Redesigning a nanobody against an EthD family reductase

Our target is an EthD family reductase from an unclassified Gordonia, possibly just one domain of it: MTYRITVLYGHPADPAAFDAYYQGTHAPIALKIPDLQGVEIQRLDPDAEGNTPPFYQIATLSFASAEAMGAALATPEGQAALADVPNFADGGATVVTGTVVTAL

Our starting nanobody, numbered sequentially along the chain, is: QVQLVQSGGGLVQAGGSLRLSCAASVRLSSLFIMGWYRQAPGKQRELVADIFIHGVTVYADSGKGRFTISRDNAKNTVYLQMNRLKPEDTAVYYCHALDTRGNFETAWGQGTQVTVSS

The two are predicted to dock like this:
């Protein structure tokens, strides 16, 4: 069953710097993680009143299983991706994981 | 900042067993990854085993089938059971943890020597 790791990035002090680093450095590193089935990057919108959303950006990485995710993250490429996060995520990064239980 | 206190280790004959322990200063349910790396003289630090927050375990090939990682949430402690030890397993073993709820920082234990004599 598809398994996902989701990274919720807090608002950075300098969004332009975050974006430049993410596109130019972090994403190339993360794409080397073996056995990725998909990567989705989402920028969050303000609410109806124009309030800042609780997170700046969400990254979702898909794997064939929890075991595949664990194996991929244990590789040097996976470890490099995890170790790179503090270099740009000065607003914080929260990681959650789970099984995709329904795909409608 | 997460603090990791290691215990266990020592000198053992080839074919013997050891259990390493790593106690965390926070609940294990707060740590995305806990596990063990090792470093032999003249070599780079290498993964031995990881356990992820939801119980998924990963083993490096060098210890697969001989090593078992487990955890005791009540004691905030992760264990590495090492069976059928070989001289090649001689190294300093480091516990590590990744806390993704704060500064997204890796914490390391102080290291413990494991020496396997032939």
């Amino acid at each position: 069953m598809t398994y996902r790791i989701t990274v919720l990035y807090g608002h950075p002090a300098d969004p332009a710097a975050f974006d430049a680093y993410y596109q130019g450095t972090h994403a190339p590193i993360a794409l080397k993680i073996p056995d990725l089935q998909g990567v989705e990057i989402q920028r969050l919108d303000p609410d109806a009143e124009g309030n800042t959303p609780p997170f700046y950006q969400i990254a979702t990485l898909s794997f064939a299983s929890a075991e595949a995710m664990g194996a991929a993250l244990a590789t040097p490429e996976g470890q490099a991706a995890l170790a790179d996060v503090p270099n740009f995520a000065d607003g914080g990064a929260t990681v959650v994981t789970g099984t995709v239980v329904t795909a409608l | 900042q997460v603090q990791l206190v290691q215990s266990g280790g020592g000198l053992v004959q080839a074919g013997g067993s050891l259990r390493l322990s790593c106690a965390a200063s926070v609940r294990l349910s707060s740590l995305f990854i806990m596990g063990w790396y090792r470093q032999a003289p003249g070599k780079q630090r290498e993964l031995v085993a990881d356990i992820f927050i939801h119980g998924v375990t990963v083993y490096a090939d060098s210890g697969k089938g001989r090593f078992t990682i487990s955890r005791d949430n009540a004691k905030n402690t992760v264990y590495l059971q090492m069976n059928r030890l070989k001289p090649e397993d001689t190294a300093v073993y480091y516990c590590h943890a990744l806390d993704t709820r704060g500064n997204f920082e890796t914490a390391w234990g102080q290291g413990t020597q494991v020496t396997v004599s032939s």

Every structure and binding outcome here comes from computation, and nothing has been measured.

We begin with F32L, in the binder's first binding loop, CDR1. The starting design has no reliable position on the target, so we cannot say what Phe32 touches. The predicted direction for binding is downward. Leucine keeps the site hydrophobic while giving up the ring, but the variant cannot be placed either, and we keep the starting design.

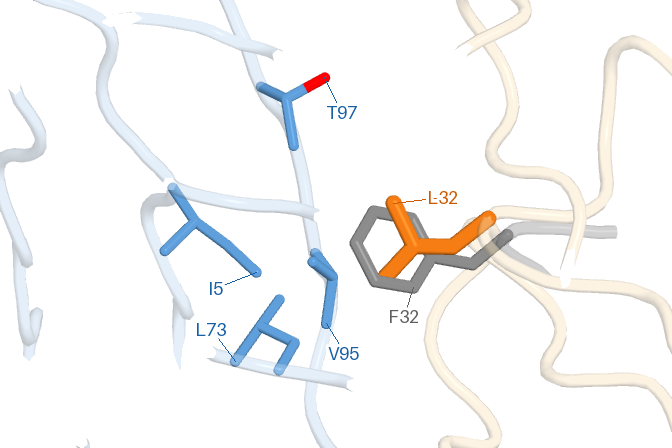
F32L near target Leu73, Val95 and Thr97, with the old side chain gray, the new one orange and target residues blue. Here and below, any dashes link polar atoms that lie close in one sampled model; the text counts only contacts that most of the models share.

Step two pairs F32N with F104V in CDR3, replacing two aromatic residues with no known partners. The computed verdict on binding is unfavorable. One site becomes polar and the other smaller, yet the docking remains uncertain and offers no explanation. We drop both.

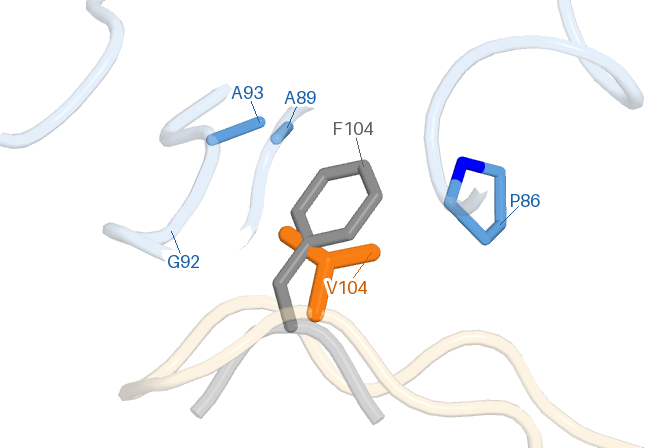
F104V near target Pro86, Gly92 and Ala93, with the old binder laid onto the new pose.

Next come I33Y in CDR1 and V58R in CDR2, where neither old residue has a contact we can trust. Following these replacements, the binder is expected to hold the target less tightly. Both add bulk and arginine adds charge, but without a dependable complex we cannot blame either. The starting design stays.

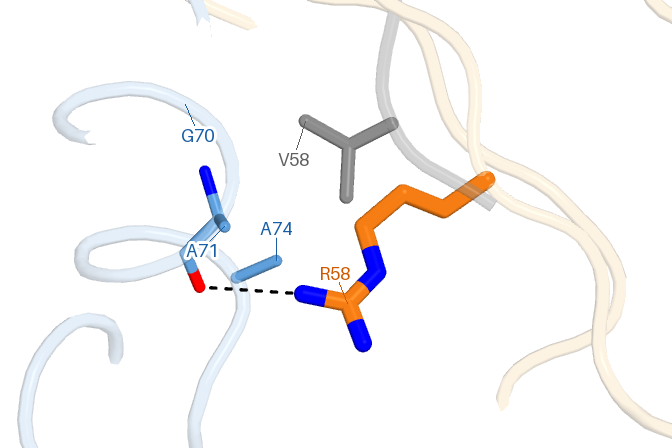
V58R near target Gly70, Ala71 and Ala74.

Step four takes the two unplaced phenylalanines in opposite directions, with F32V and F104W. With these applied, predicted binding is reduced. Shrinking one hydrophobic side chain while enlarging the other leaves the orientation unresolved, and neither change is kept.

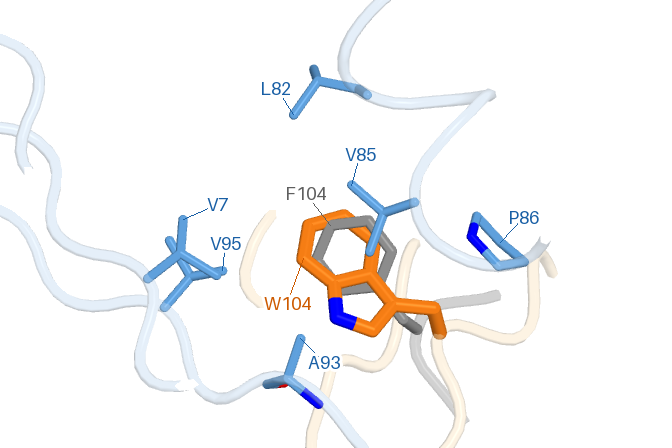
F104W near target Leu82, Val85, Pro86 and Val95.

Now we have F32R in CDR1 and T100R in CDR3, again with no established contacts to begin from. Modelled with the target, this variant seems a weaker binder. Burying two positive charges could be costly, but the model is too uncertain to show whether they are buried. We set them aside.

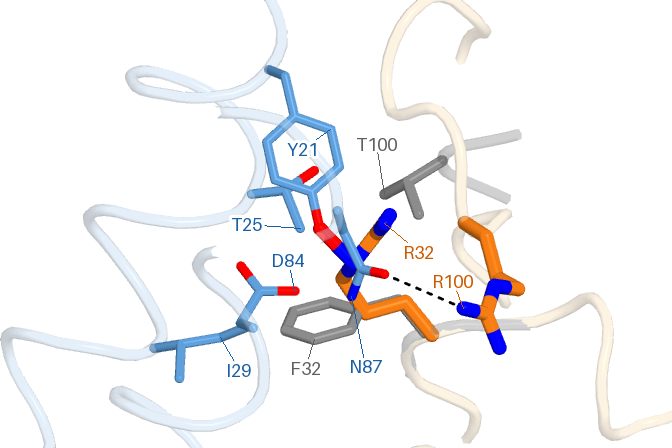
F32R and T100R with target Tyr21, Asp84 and Asn87, the old binder laid onto the new pose.

Step six combines F32A and V58I, whose original partners are unknown. Here the prediction for binding points down. Alanine removes the ring and isoleucine adds one carbon, but no convincing arrangement emerges to explain the result. We keep neither.

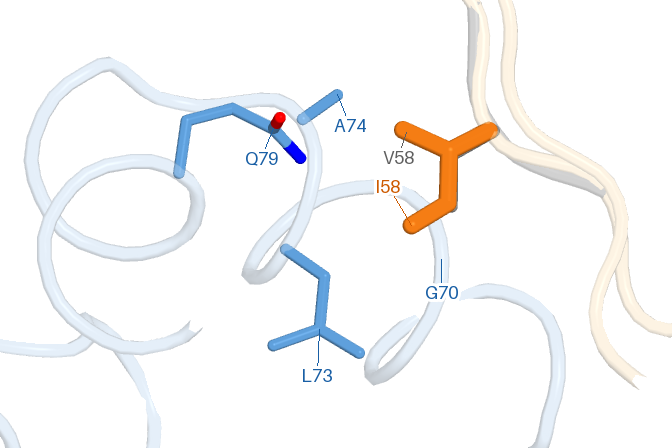
V58I near target Gly70, Leu73 and Ala74, with the old binder laid onto the new pose.

In step seven, F32W and F52Y replace unplaced phenylalanines in CDR1 and CDR2 with other aromatics. The predicted verdict goes against the pair. A larger ring system and an added hydroxyl leave the docking in doubt, so the cause is unclear and we stay with the start.

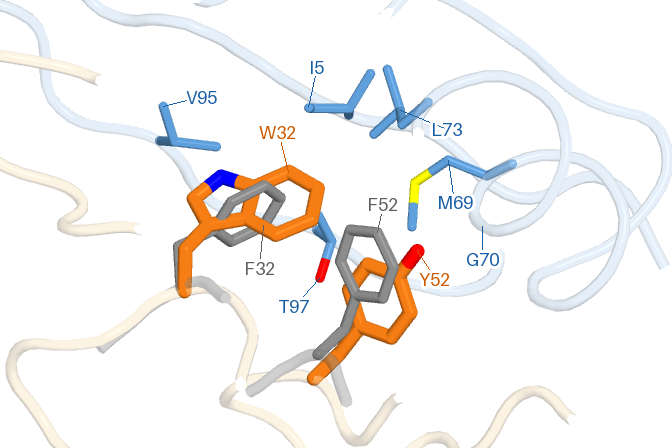
F32W and F52Y near target Met69, Leu73, Val95 and Thr97.

Step eight makes F32I and T100S, still without known contacts for the old residues. We expect this binder to attach less tightly. Isoleucine remains hydrophobic and serine retains a hydroxyl, but there is no trustworthy interface to interpret. Both are discarded.

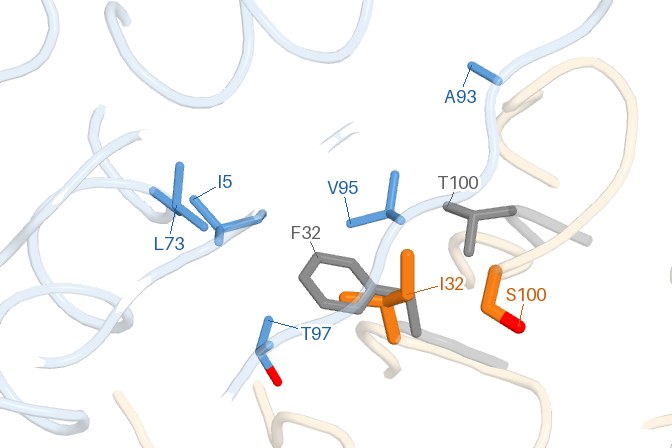
F32I and T100S near target Leu73, Ala93, Val95 and Thr97.

Step nine works within CDR3, with T100V and F104L, at sites whose partners are undetermined. With both in place, computed binding is diminished. Valine swaps threonine's hydroxyl for a methyl, and leucine replaces a flat ring with a branched chain. The complex stays ambiguous, and the pair is dropped.

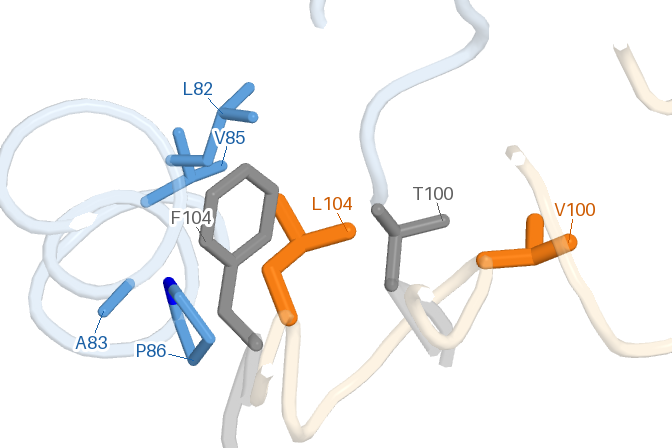
F104L and T100V near target Leu82, Val85 and Pro86, with the old binder laid onto the new pose.

Step ten tries F104V alone, so the unplaced Phe104 is all that changes. In the model, this variant looks like a weaker binder. Cutting the side chain back to valine does not settle the nanobody on the target, and we leave it behind.

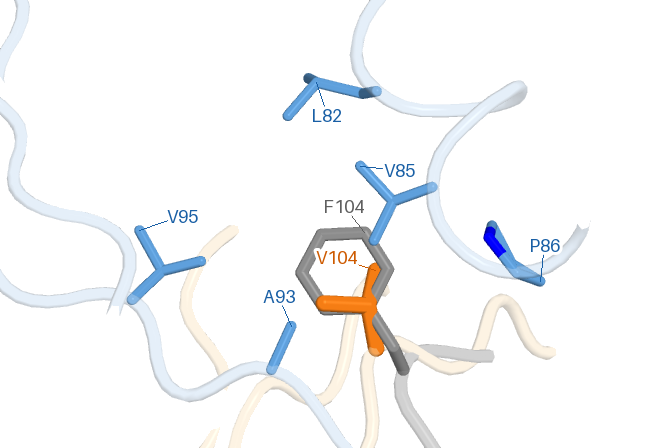
F104V near target Leu82, Val85, Pro86 and Val95.

Then come L98F and F104E, both in CDR3, where neither original residue has an assigned partner. The predicted trend in binding is downward. The loop gains a ring at one site and a negative charge at the other, with no reliable contacts to tell us which matters. Our best design so far is still the start.

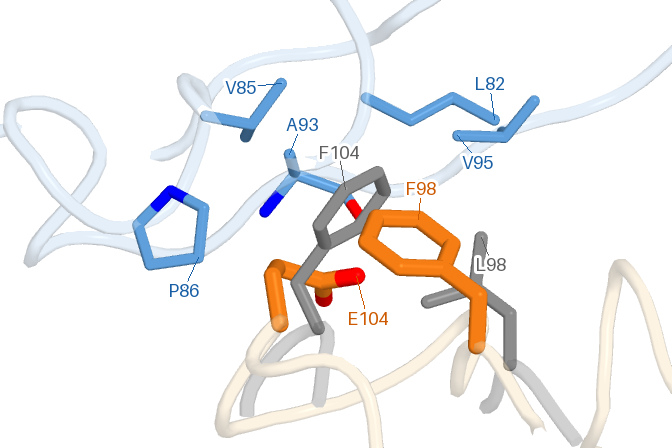
F104E and L98F near target Leu82, Val85, Pro86 and Val95.

Step twelve combines H54N in CDR2 with F104L in CDR3. Neither His54 nor Phe104 has a contact we can rely on. The computed verdict on binding is favorable, and the nanobody now takes up a credible position. Binder Asn54 forms a hydrogen bond with target Tyr3, while binder Leu104 rests against target Val85 and Val95.

An amide suits a tyrosine hydroxyl, and leucine plausibly fits well among valines. But we cannot divide the credit: H54N has not been tried alone, and F104L also appeared in the unsuccessful pairing with T100V. We carry both forward as the best design so far.

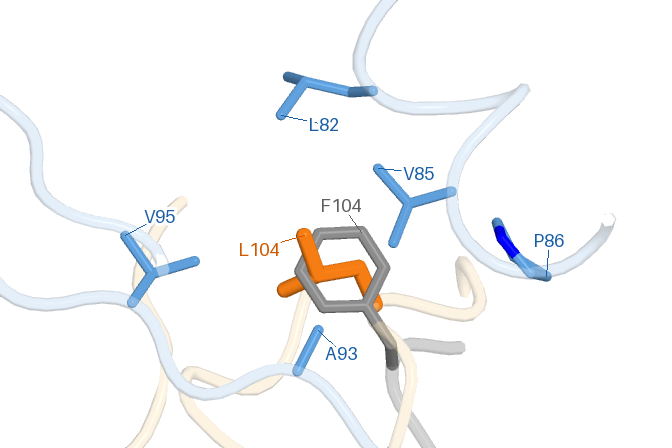
F104L near target Leu82, Val85, Pro86, Ala93 and Val95.

On that design we make V56A and T100I. Binder Val56, in CDR2, lies against Ala66 and Glu67 in a target helix. Binder Thr100, in CDR3, makes a backbone-to-backbone hydrogen bond with Val95 in a target strand. Following these replacements, the binder is predicted to hold on far less tightly, and its position becomes uncertain again.

Alanine may be too short to cover the helix. Isoleucine has the same backbone groups as threonine, so any harm there would presumably come through its extra bulk or missing hydroxyl. Either could be responsible, and we retain Val56 and Thr100.

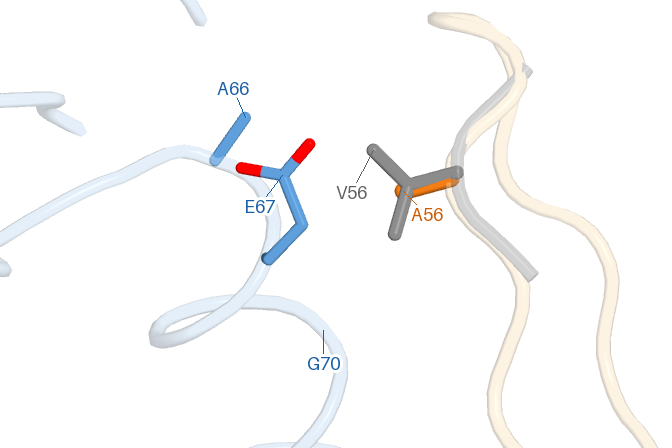
V56A near target Ala66, Glu67 and Gly70, with the variant laid onto the earlier design's pose.

Step fourteen is R101S, in CDR3. The binder's long, charged Arg101 only grazes target Ala93 and Thr94. With serine in its place, predicted binding is enhanced. Ser101 sits snugly against target Thr94, which suggests that a compact side chain suits this strand better than a flexible one that makes little use of its length. This becomes the best design so far.

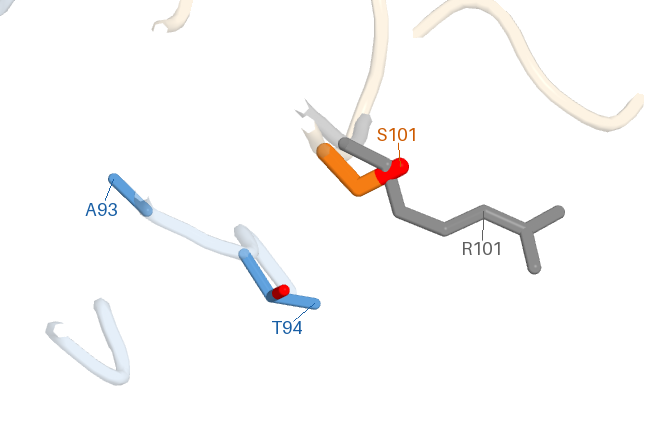
R101S beside target Ala93 and Thr94.

Two residues along the loop we try N103S. Binder Asn103 has only glancing contact with target Val85 and Pro86. Modelled in complex, the serine variant appears to be a stronger binder. Ser103 merely brushes target Pro86, so the contacts do not explain the gain. An effect on the loop's shape is possible, though that is a guess. We add it to the best design so far.

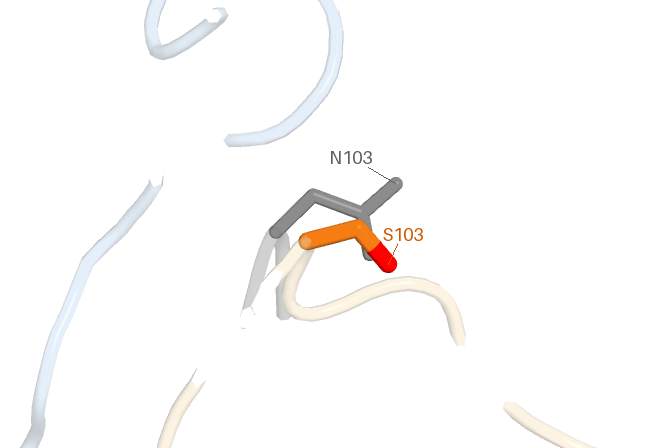
N103S, with no target residue close enough to be drawn.

Now we return to F32L, this time in a design whose contacts we can read. Binder Phe32 presses against target Leu73, Val95 and Thr97. The predicted verdict is strongly unfavorable. Leu32 still meets Val95 but loses Leu73 and Thr97. The ring probably has the reach and shape to span the target's helix and strand, which leucine lacks despite being hydrophobic. Phe32 stays.

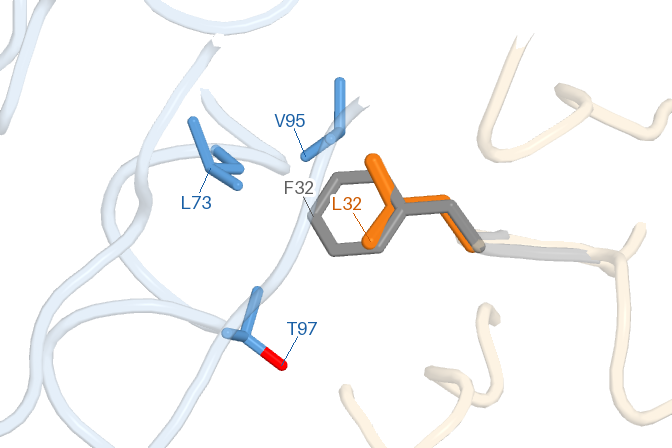
F32L beside target Leu73, Val95 and Thr97.

Step seventeen is S101G, at the binder serine that rests on target Thr94. Following this replacement, the nanobody is expected to bind far less tightly, and it no longer docks reliably. Glycine removes the side chain and frees the backbone, which may loosen the loop where it meets the target strand. Arginine and serine both supported a defined complex, so this site seems to need a side chain, preferably a small one. We keep Ser101.

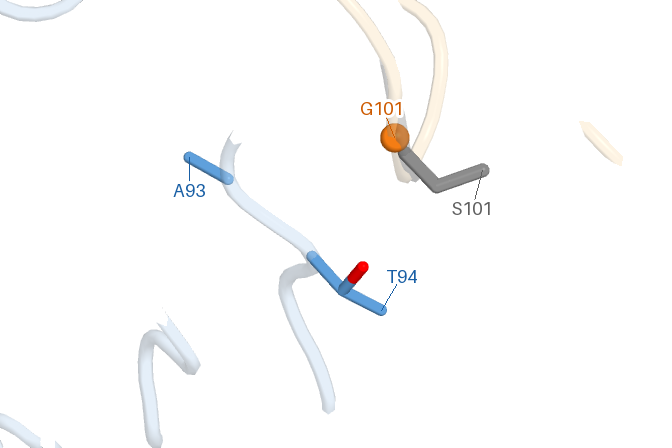
S101G beside target Ala93 and Thr94.

The best design overall carries H54N, R101S, N103S and F104L. It is predicted to bind far better than the start, with moderate confidence in the modelled interface. Its sequence is: QVQLVQSGGGLVQAGGSLRLSCAASVRLSSLFIMGWYRQAPGKQRELVADIFINGVTVYADSGKGRFTISRDNAKNTVYLQMNRLKPEDTAVYYCHALDTSGSLETAWGQGTQVTVSS

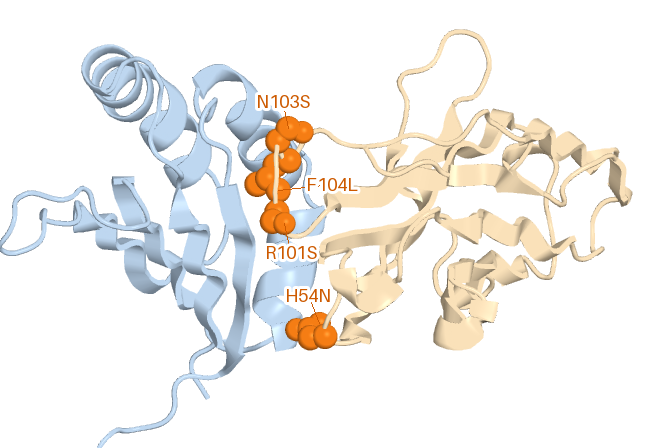
The final complex, with the target pale blue, the binder pale orange and the side chains that differ from the start as orange spheres.

So what does this target want? The predictions favor a binder that covers a largely hydrophobic surface while pairing with a strand. In CDR3, the backbones of binder Thr100 and Gly102 hydrogen bond to target Val95 and Ala93. Between them, a small serine at 101 fits against target Thr94, and serine is also preferred over asparagine at 103. Binder Leu104 offers a branched hydrophobic side chain to target Val85, Ala93 and Val95, while binder Leu98 meets target Leu82 and binder Glu105 lies against target Pro86.

In CDR1, the predictions favor the ring of Phe32, bridging target Leu73, Val95 and Thr97. CDR2 covers the target helix with hydrophobic side chains: Phe52 on target Met69, Gly70 and Leu73, Val56 on Ala66 and Glu67, and Val58 on Gly70 and Ala74. Framework Leu47 also rests on target Ala74. Polar anchors come from binder Asn54 to target Tyr3 and from framework Tyr37 to target Gln79. Many of these binder residues were never varied alone, so their roles are inferred from the model.

The clearest predicted penalties come from leucine at 32, glycine at 101, and alanine at 56 combined with isoleucine at 100. Those are the replacements to avoid.